Side-chain substitutions in a nanobody against a cyanobacterial leucine-rich repeat protein

An exposed stretch of β-sheet poses a mixed chemical problem: its backbone offers hydrogen bonds, while its side chains can place aromatic rings beside polar and acidic groups. Such a surface, bordered by helices and loops, was the site addressed here on a leucine-rich repeat domain-containing protein from Aphanizomenonaceae. All structures and effects were computed, with outcomes drawn from comparisons of predicted interfaces and nothing measured.

Target sequence, possibly a single domain: MKLSVVATTIFTLTLGFYTPKVTAAPIKTPKTFTEWCQQKASLPQETRRTVEALLNVAETQNCSQANQTLTNLTFLDLGGNKISDIKPLSNLTKLTTLYLG

Starting nanobody: EVQLQASGGGLVQAGGSLRLSCAASGRTSSTRIMAWFRQAPGKEREFVTAILLGSGFTSYTDSVKGRFTISRDNAKNTVYLEMNSLKPEDTAVYYCATPSRGMNALSGTDDGKNYWGQGTQVTVSS

Modelled complex:
């Protein structure tokens, strides 16, 4: 992933401190924002928070419309959204900068 | 609606310096991000740098780091691009941009999600 992530709050998270919830595996691992968005109700809270922040940035609740807008972005400010899981951004390959604040 | 006016371009020799300005007018109260893009003839418009107007956070594409500096004057609704150690490959039309409707993101394409200024030509001769 060639995404530059800059957070003004230094998260010195130890991997052992973070315990992700174990959920039933989906039939298909999401690859696009559309797929993350369509599964929103079944995502862990931290992942769902990221999807909802991205829908707000794209100014739509339509998953395909949001994906179309988001895939064109080169700079994204998600500051103030308490983002801890960036997997839903994984297909946004034009992003050069992600600001988490 | 926001209007953007870029200025300060010109012809300089390699190694020289220029300072670009981008003044915003209109409904500027929701403007949160200002950016510079550039487009060389026959090439796609490319991201150069951006600034978050509230925090002052800046980001630069790799090819200009250490040579270009973006800054802001929020009282004048203006951002500046100081370009030093200019190279012939910096030759392009430079555009300033801001997201429409105060969006917290910049599009890298002309998809209607940014307001764009008129460009200002920068030409760097060897």

Numbering runs sequentially along each chain and follows no antibody scheme. Every substitution was in the nanobody, and each candidate was built on and compared with the reference, the best design at that point. Initially, CDR1 and CDR2 met target F75, CDR2 also reached T97 and Y99, and CDR3 ran along target residues 72–77.

(1) The first candidate was S59→G + S107→Q. In CDR2, S59 had contacted target F75 and hydrogen-bonded to T97, while S107 in CDR3 had grazed N72, L73 and T74. Predicted binding was greatly reduced. G59 kept only marginal contact, Q107 settled against target N72, and binder D111 lost its hydrogen bond to that residue. Either substitution could have been responsible.

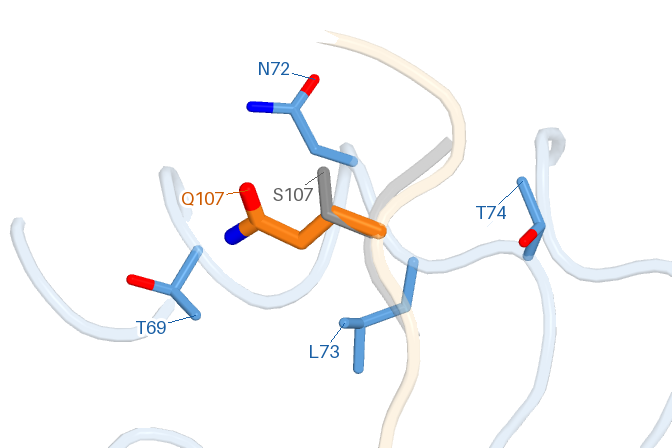
S107→Q near target N72, L73 and T74, with the old side chain gray, the new one orange and target residues blue. Here and below, any dashes link polar atoms that lie close in one sampled model; the discussion ignores those that don't recur across predictions.

(2) A105→V + G108→T altered CDR3, where A105 had rested on target L73 and L76, and G108 had made a backbone hydrogen bond with N72. The modelled interaction became much weaker. V105 retained only L73, and the nanobody shifted, gaining salt bridges but loosening CDR2 from target F75, D77 and Y99. The branched valine may have been too bulky, although it was not tested alone.

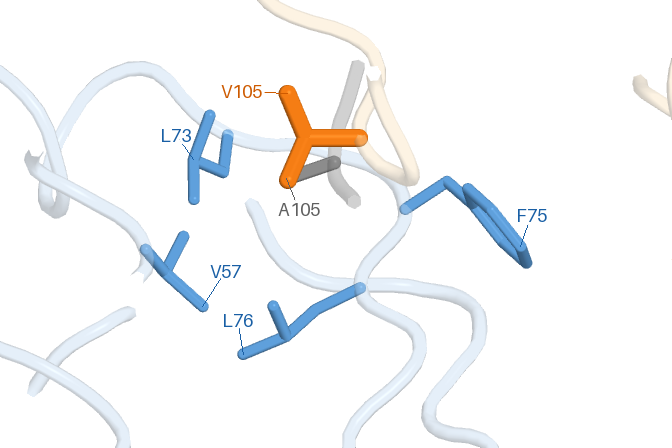
A105→V beside target L73, F75 and L76.

(3) In S59→R + L106→I, the serine bonded to target T97 was replaced together with a CDR3 leucine that lay on F75 and paired its backbone with T74 and F75. Predicted binding fell sharply. R59 preserved the serine's contacts and I106 added a hydrogen bond to T74, so the contacts did not explain the loss.

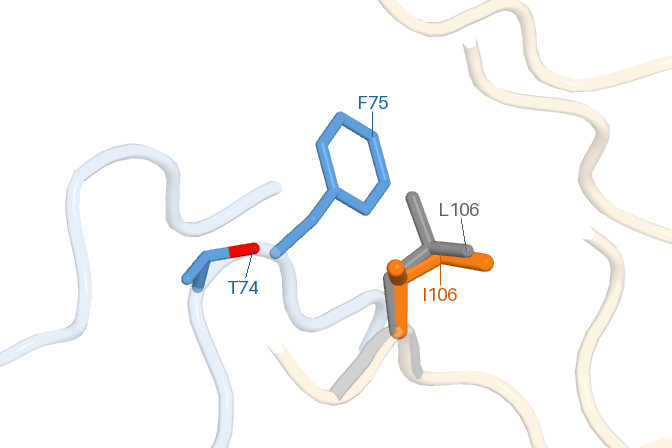
L106→I with target T74 and F75.

(4) M103→E put a charge in place of the CDR3 methionine lying against target V57. The modelled interaction weakened greatly. E103 found no stable partner, and binder A105 lost target L76. A carboxylate was probably ill suited to a hydrophobic spot close to the target's acidic E59.

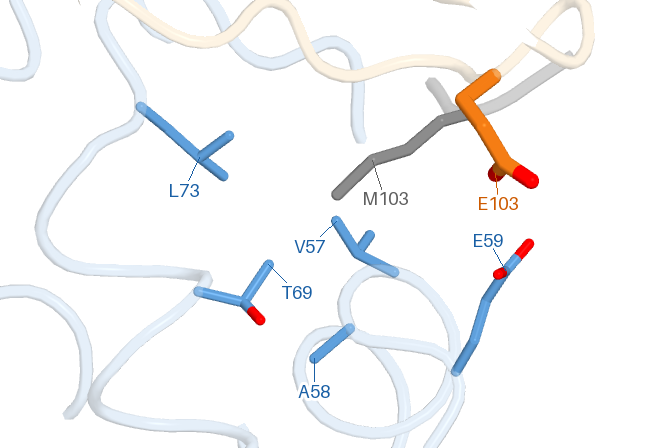
M103→E near target V57, E59 and L73.

(5) S55→T + G108→T combined a CDR2 serine that brushed target Y99 with the glycine bonded to N72. Predicted binding was essentially unchanged, and the reference was retained. T55 remained peripheral. T108 added a bond to the target N72 backbone and contacts with T74 and K94, while binder D111 lost its bond to N72, so gains and losses may have cancelled.

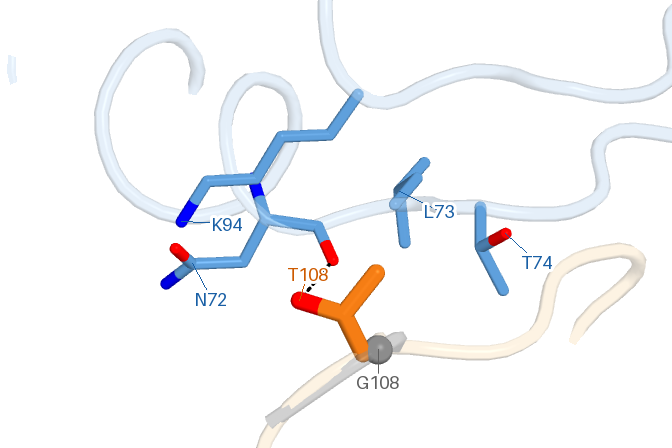
G108→T among target N72, T74 and K94.

(6) M103→F offered target V57 an aromatic ring in place of methionine. Predicted binding was reduced. F103 still reached V57, but binder R101 lost its salt bridge to target E59, and framework F47 left T74. Hydrophobicity alone seemed insufficient, perhaps because a rigid ring could not adapt as methionine did.

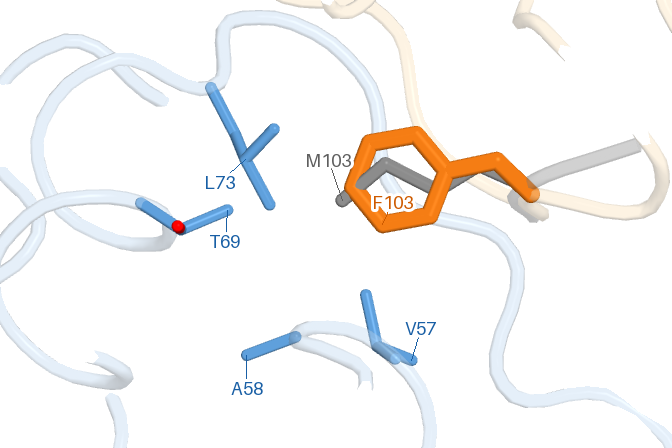
M103→F near target V57 and L73.

(7) S55→M lengthened the side chain at the fringe of target Y99. The modelled interaction grew weaker. Methionine made no better contact with Y99, and binder F57 came away from target F75, suggesting that the longer chain disturbed CDR2 without compensation.

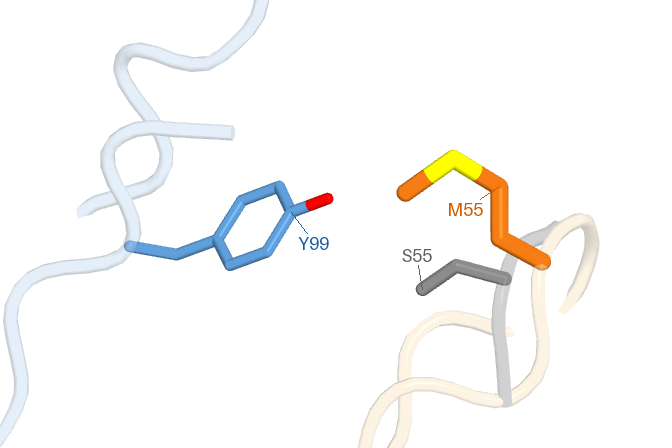
S55→M beside target Y99.

(8) The next candidate carried T31→S + F57→Y + M103→L + L106→I. T31 in CDR1 had no persistent partner; F57 had covered target F75, T97 and Y99, M103 had met V57, and L106 had lain along T74 and F75. Predicted binding declined. Y57 kept only Y99, L103 moved to E59, and I106 again added a bond to T74. Lost hydrophobic packing was a plausible cause, though no substitution was isolated.

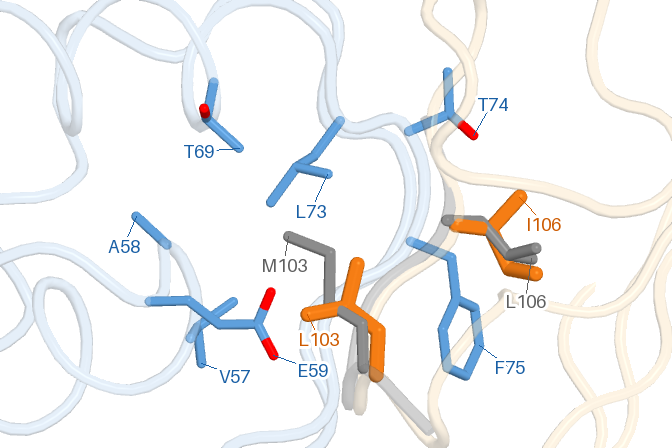
L106→I and M103→L with target V57, E59, T74 and F75.

(9) A50→F + R101→V replaced a small CDR2 residue against target F75 and the CDR3 arginine paired with E59. The modelled interaction was far weaker. No reliable binding arrangement emerged, so crowding at F75 and removal of the salt bridge remained only possible explanations.

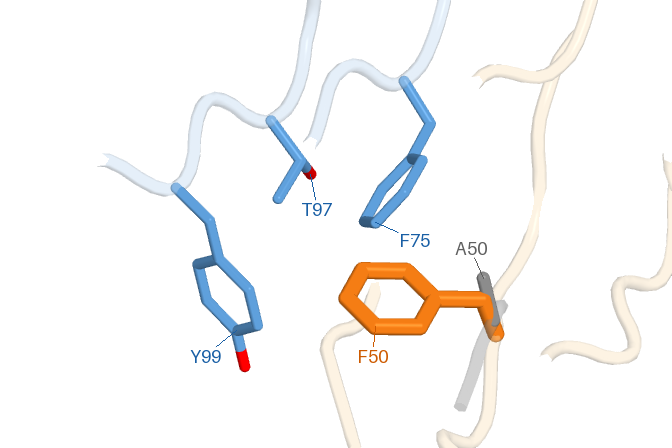
A50→F with target F75, T97 and Y99.

(10) L106→I + T109→S changed the leucine on target T74 and F75 and a CDR3 threonine that only skimmed N72 and K94. Predicted binding improved, and this candidate became the reference. I106 kept the backbone pairing and added its bond to T74, while S109 lay against N72 and hydrogen-bonded to it. The strand preference of isoleucine may have helped, but it had also appeared in two losing candidates, and credit belonged to the pair.

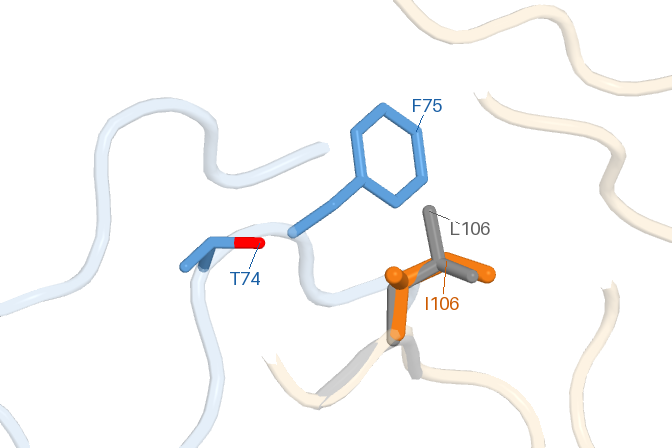
L106→I against target T74 and F75.

(11) N104→R + S107→Q involved a CDR3 asparagine that touched target D77 and paired with its backbone, and the serine skirting N72, L73 and T74. Predicted binding was heavily reduced. R104 gained a salt bridge to D77 and a bond to the G79 backbone. However, Q107 pressed on N72 and L73, binder S109 lost N72, and M103 lost V57. Glutamine, shared with the first candidate, was the likelier cause.

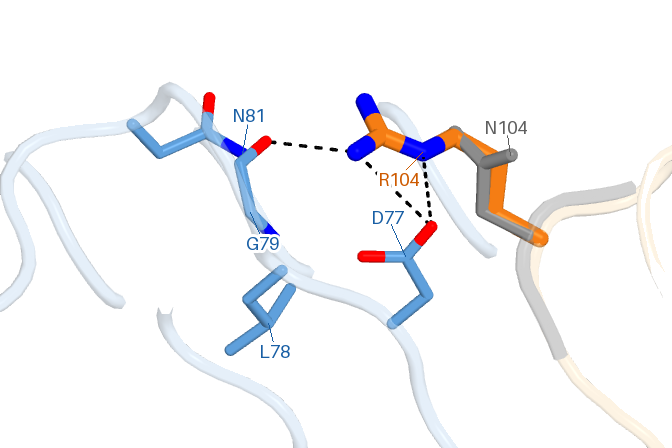
N104→R near target D77, G79 and N81.

(12) S107→T added a single methyl group to the serine lightly touching target N72, L73 and T74. The modelled interaction became much weaker. T107 packed against N72 and L73, while binder D111 lost its bond to N72 and F47 lost F75. Together with the glutamine results, this suggested little room for anything larger than serine.

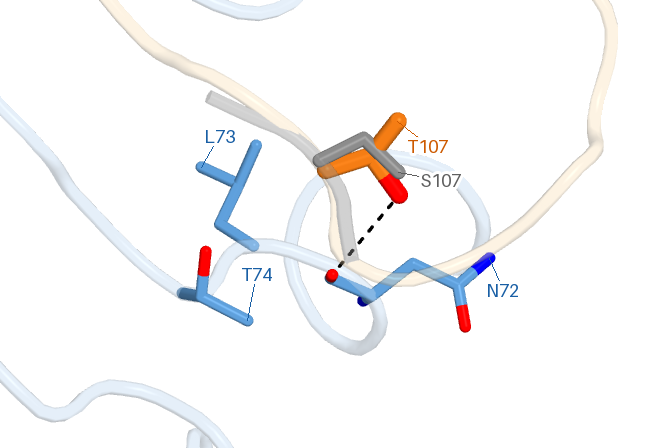
S107→T beside target N72, L73 and T74.

(13) F57→S + I106→V shrank two residues: the ring spanning target F75, T97 and Y99, and the isoleucine on T74 and F75. Predicted binding dropped steeply. V106 preserved the isoleucine's contacts, whereas S57 scarcely reached Y99. Loss of aromatic cover therefore seemed the more probable explanation.

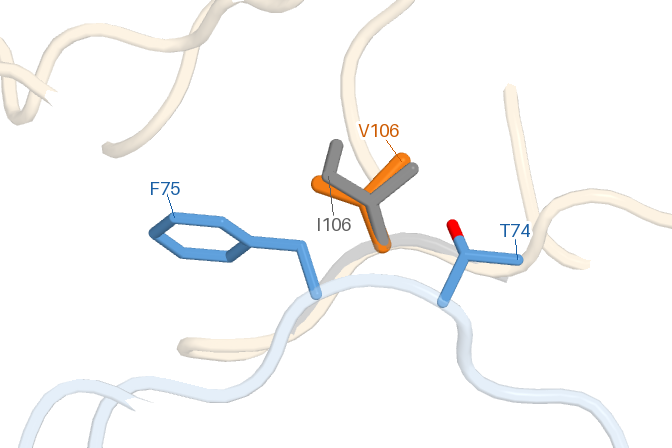
I106→V with target T74 and F75.

(14) D111→N neutralised the CDR3 aspartate hydrogen-bonded to target N72. The modelled interaction weakened markedly. N111 hardly touched N72, and binder G108 and S109 also lost their bonds to it as S107 moved in. The carboxylate may have helped organise this part of the loop.

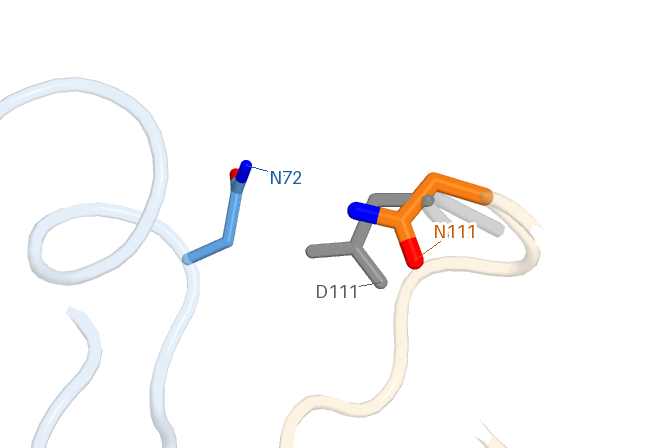
D111→N beside target N72.

(15) A105→G removed the methyl group resting on target L73 and L76. Predicted binding was reduced. Glycine made only faint contact, and binder residues 108, 109 and 111 lost their bonds to target N72. Alanine probably filled a small recess and steadied the loop, consistent with the earlier poor result involving valine.

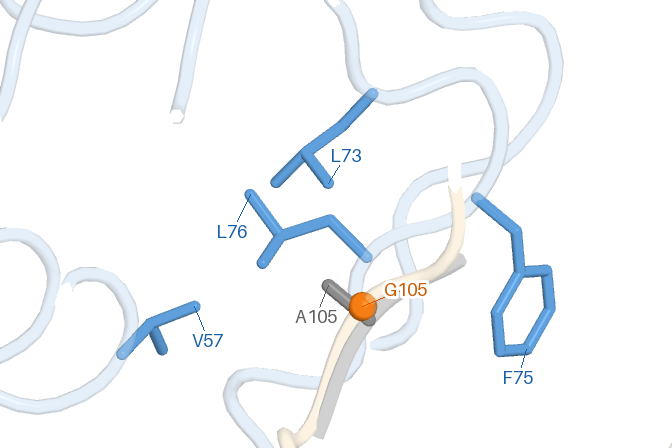
A105→G near target L73, F75 and L76.

(16) S109→E placed an acid where serine had hydrogen-bonded to target N72. The modelled interaction was much weaker. E109 formed a salt bridge with target K94, but binder G108 and D111 lost their bonds to N72. An exposed ion pair apparently could not repay the rearrangement of the loop.

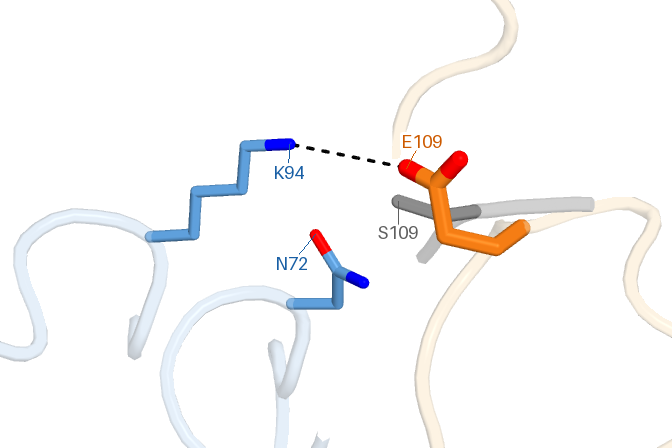
S109→E with target N72 and K94.

(17) S55→V + S59→G + N104→R + S109→N altered residues that had, respectively, brushed target Y99, bonded to T97, paired with D77 and bonded to N72. Predicted binding improved, and all four were carried forward. V55 packed on Y99, and R104 again engaged D77 and the G79 backbone. These gains presumably outweighed the slighter contacts of G59 and N109 and the loss of binder D111's bond to N72, though individual contributions were unresolved.

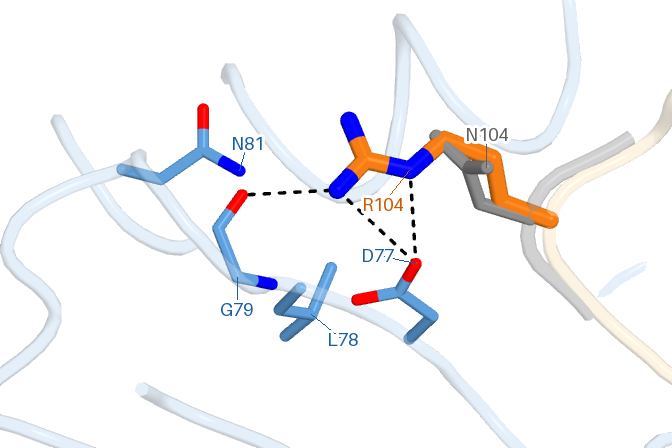
N104→R with target D77, L78 and G79.

(18) G108→R replaced a glycine that by now made only slight contact with target N72. The modelled interaction grew stronger, and the substitution was kept. R108 restored the backbone hydrogen bond with N72. No salt bridge appeared, so the benefit may have come from a better-positioned main chain.

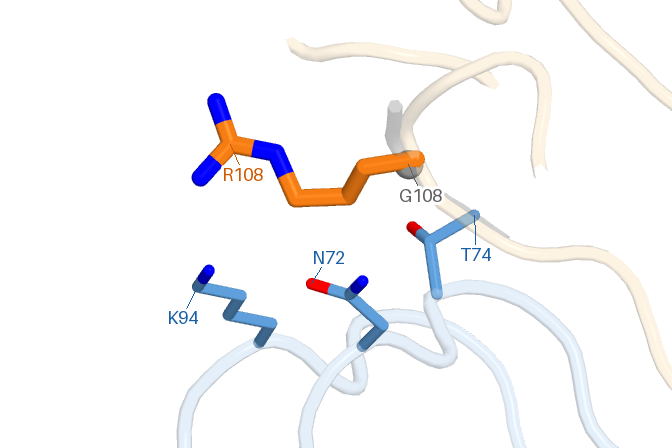
G108→R near target N72, T74 and K94.

The last candidate was the best overall, with a confidently modelled interface and predicted binding greatly improved over the start. It carried S55→V + S59→G + N104→R + L106→I + G108→R + T109→N.

Final nanobody: EVQLQASGGGLVQAGGSLRLSCAASGRTSSTRIMAWFRQAPGKEREFVTAILLGVGFTGYTDSVKGRFTISRDNAKNTVYLEMNSLKPEDTAVYYCATPSRGMRAISRNDDGKNYWGQGTQVTVSS

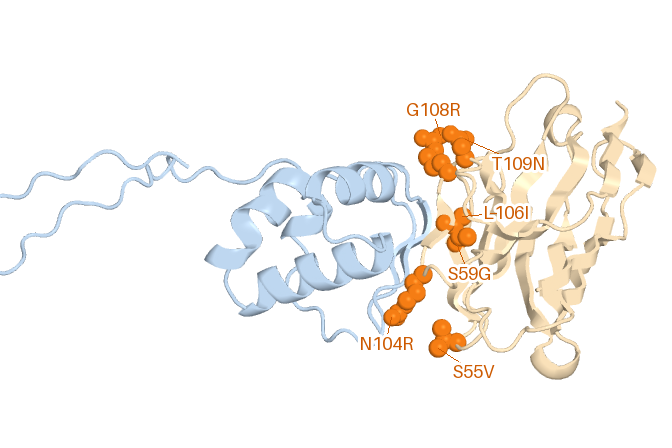
The final complex, with the target pale blue, the binder pale orange and side chains differing from the start as orange spheres.

The predictions favored a CDR3 whose backbone at 104, 106 and 108 bonded to target D77, T74/F75 and N72, respectively. Hydrophobic binder residues I33, A50, L52 and I106 surrounded target F75, while L52, V55 and F57 covered Y99. Arginines at 101 and 104 complemented target E59 and D77, and arginine was also preferred to glycine at 108. Position 103 did best with flexible methionine against target V57, 105 with alanine against L73 and L76, and 111 with aspartate. The choices at 55, 59, 104, 106 and 109 were supported only in combination.

The predictions disfavored enlarging S107, placing acids at 103 or 109, putting methionine at 55 and, less certainly, replacing F57 or adding bulk at 50 or 105. A new contact was no guarantee of improvement, particularly when it unsettled the loop around target N72.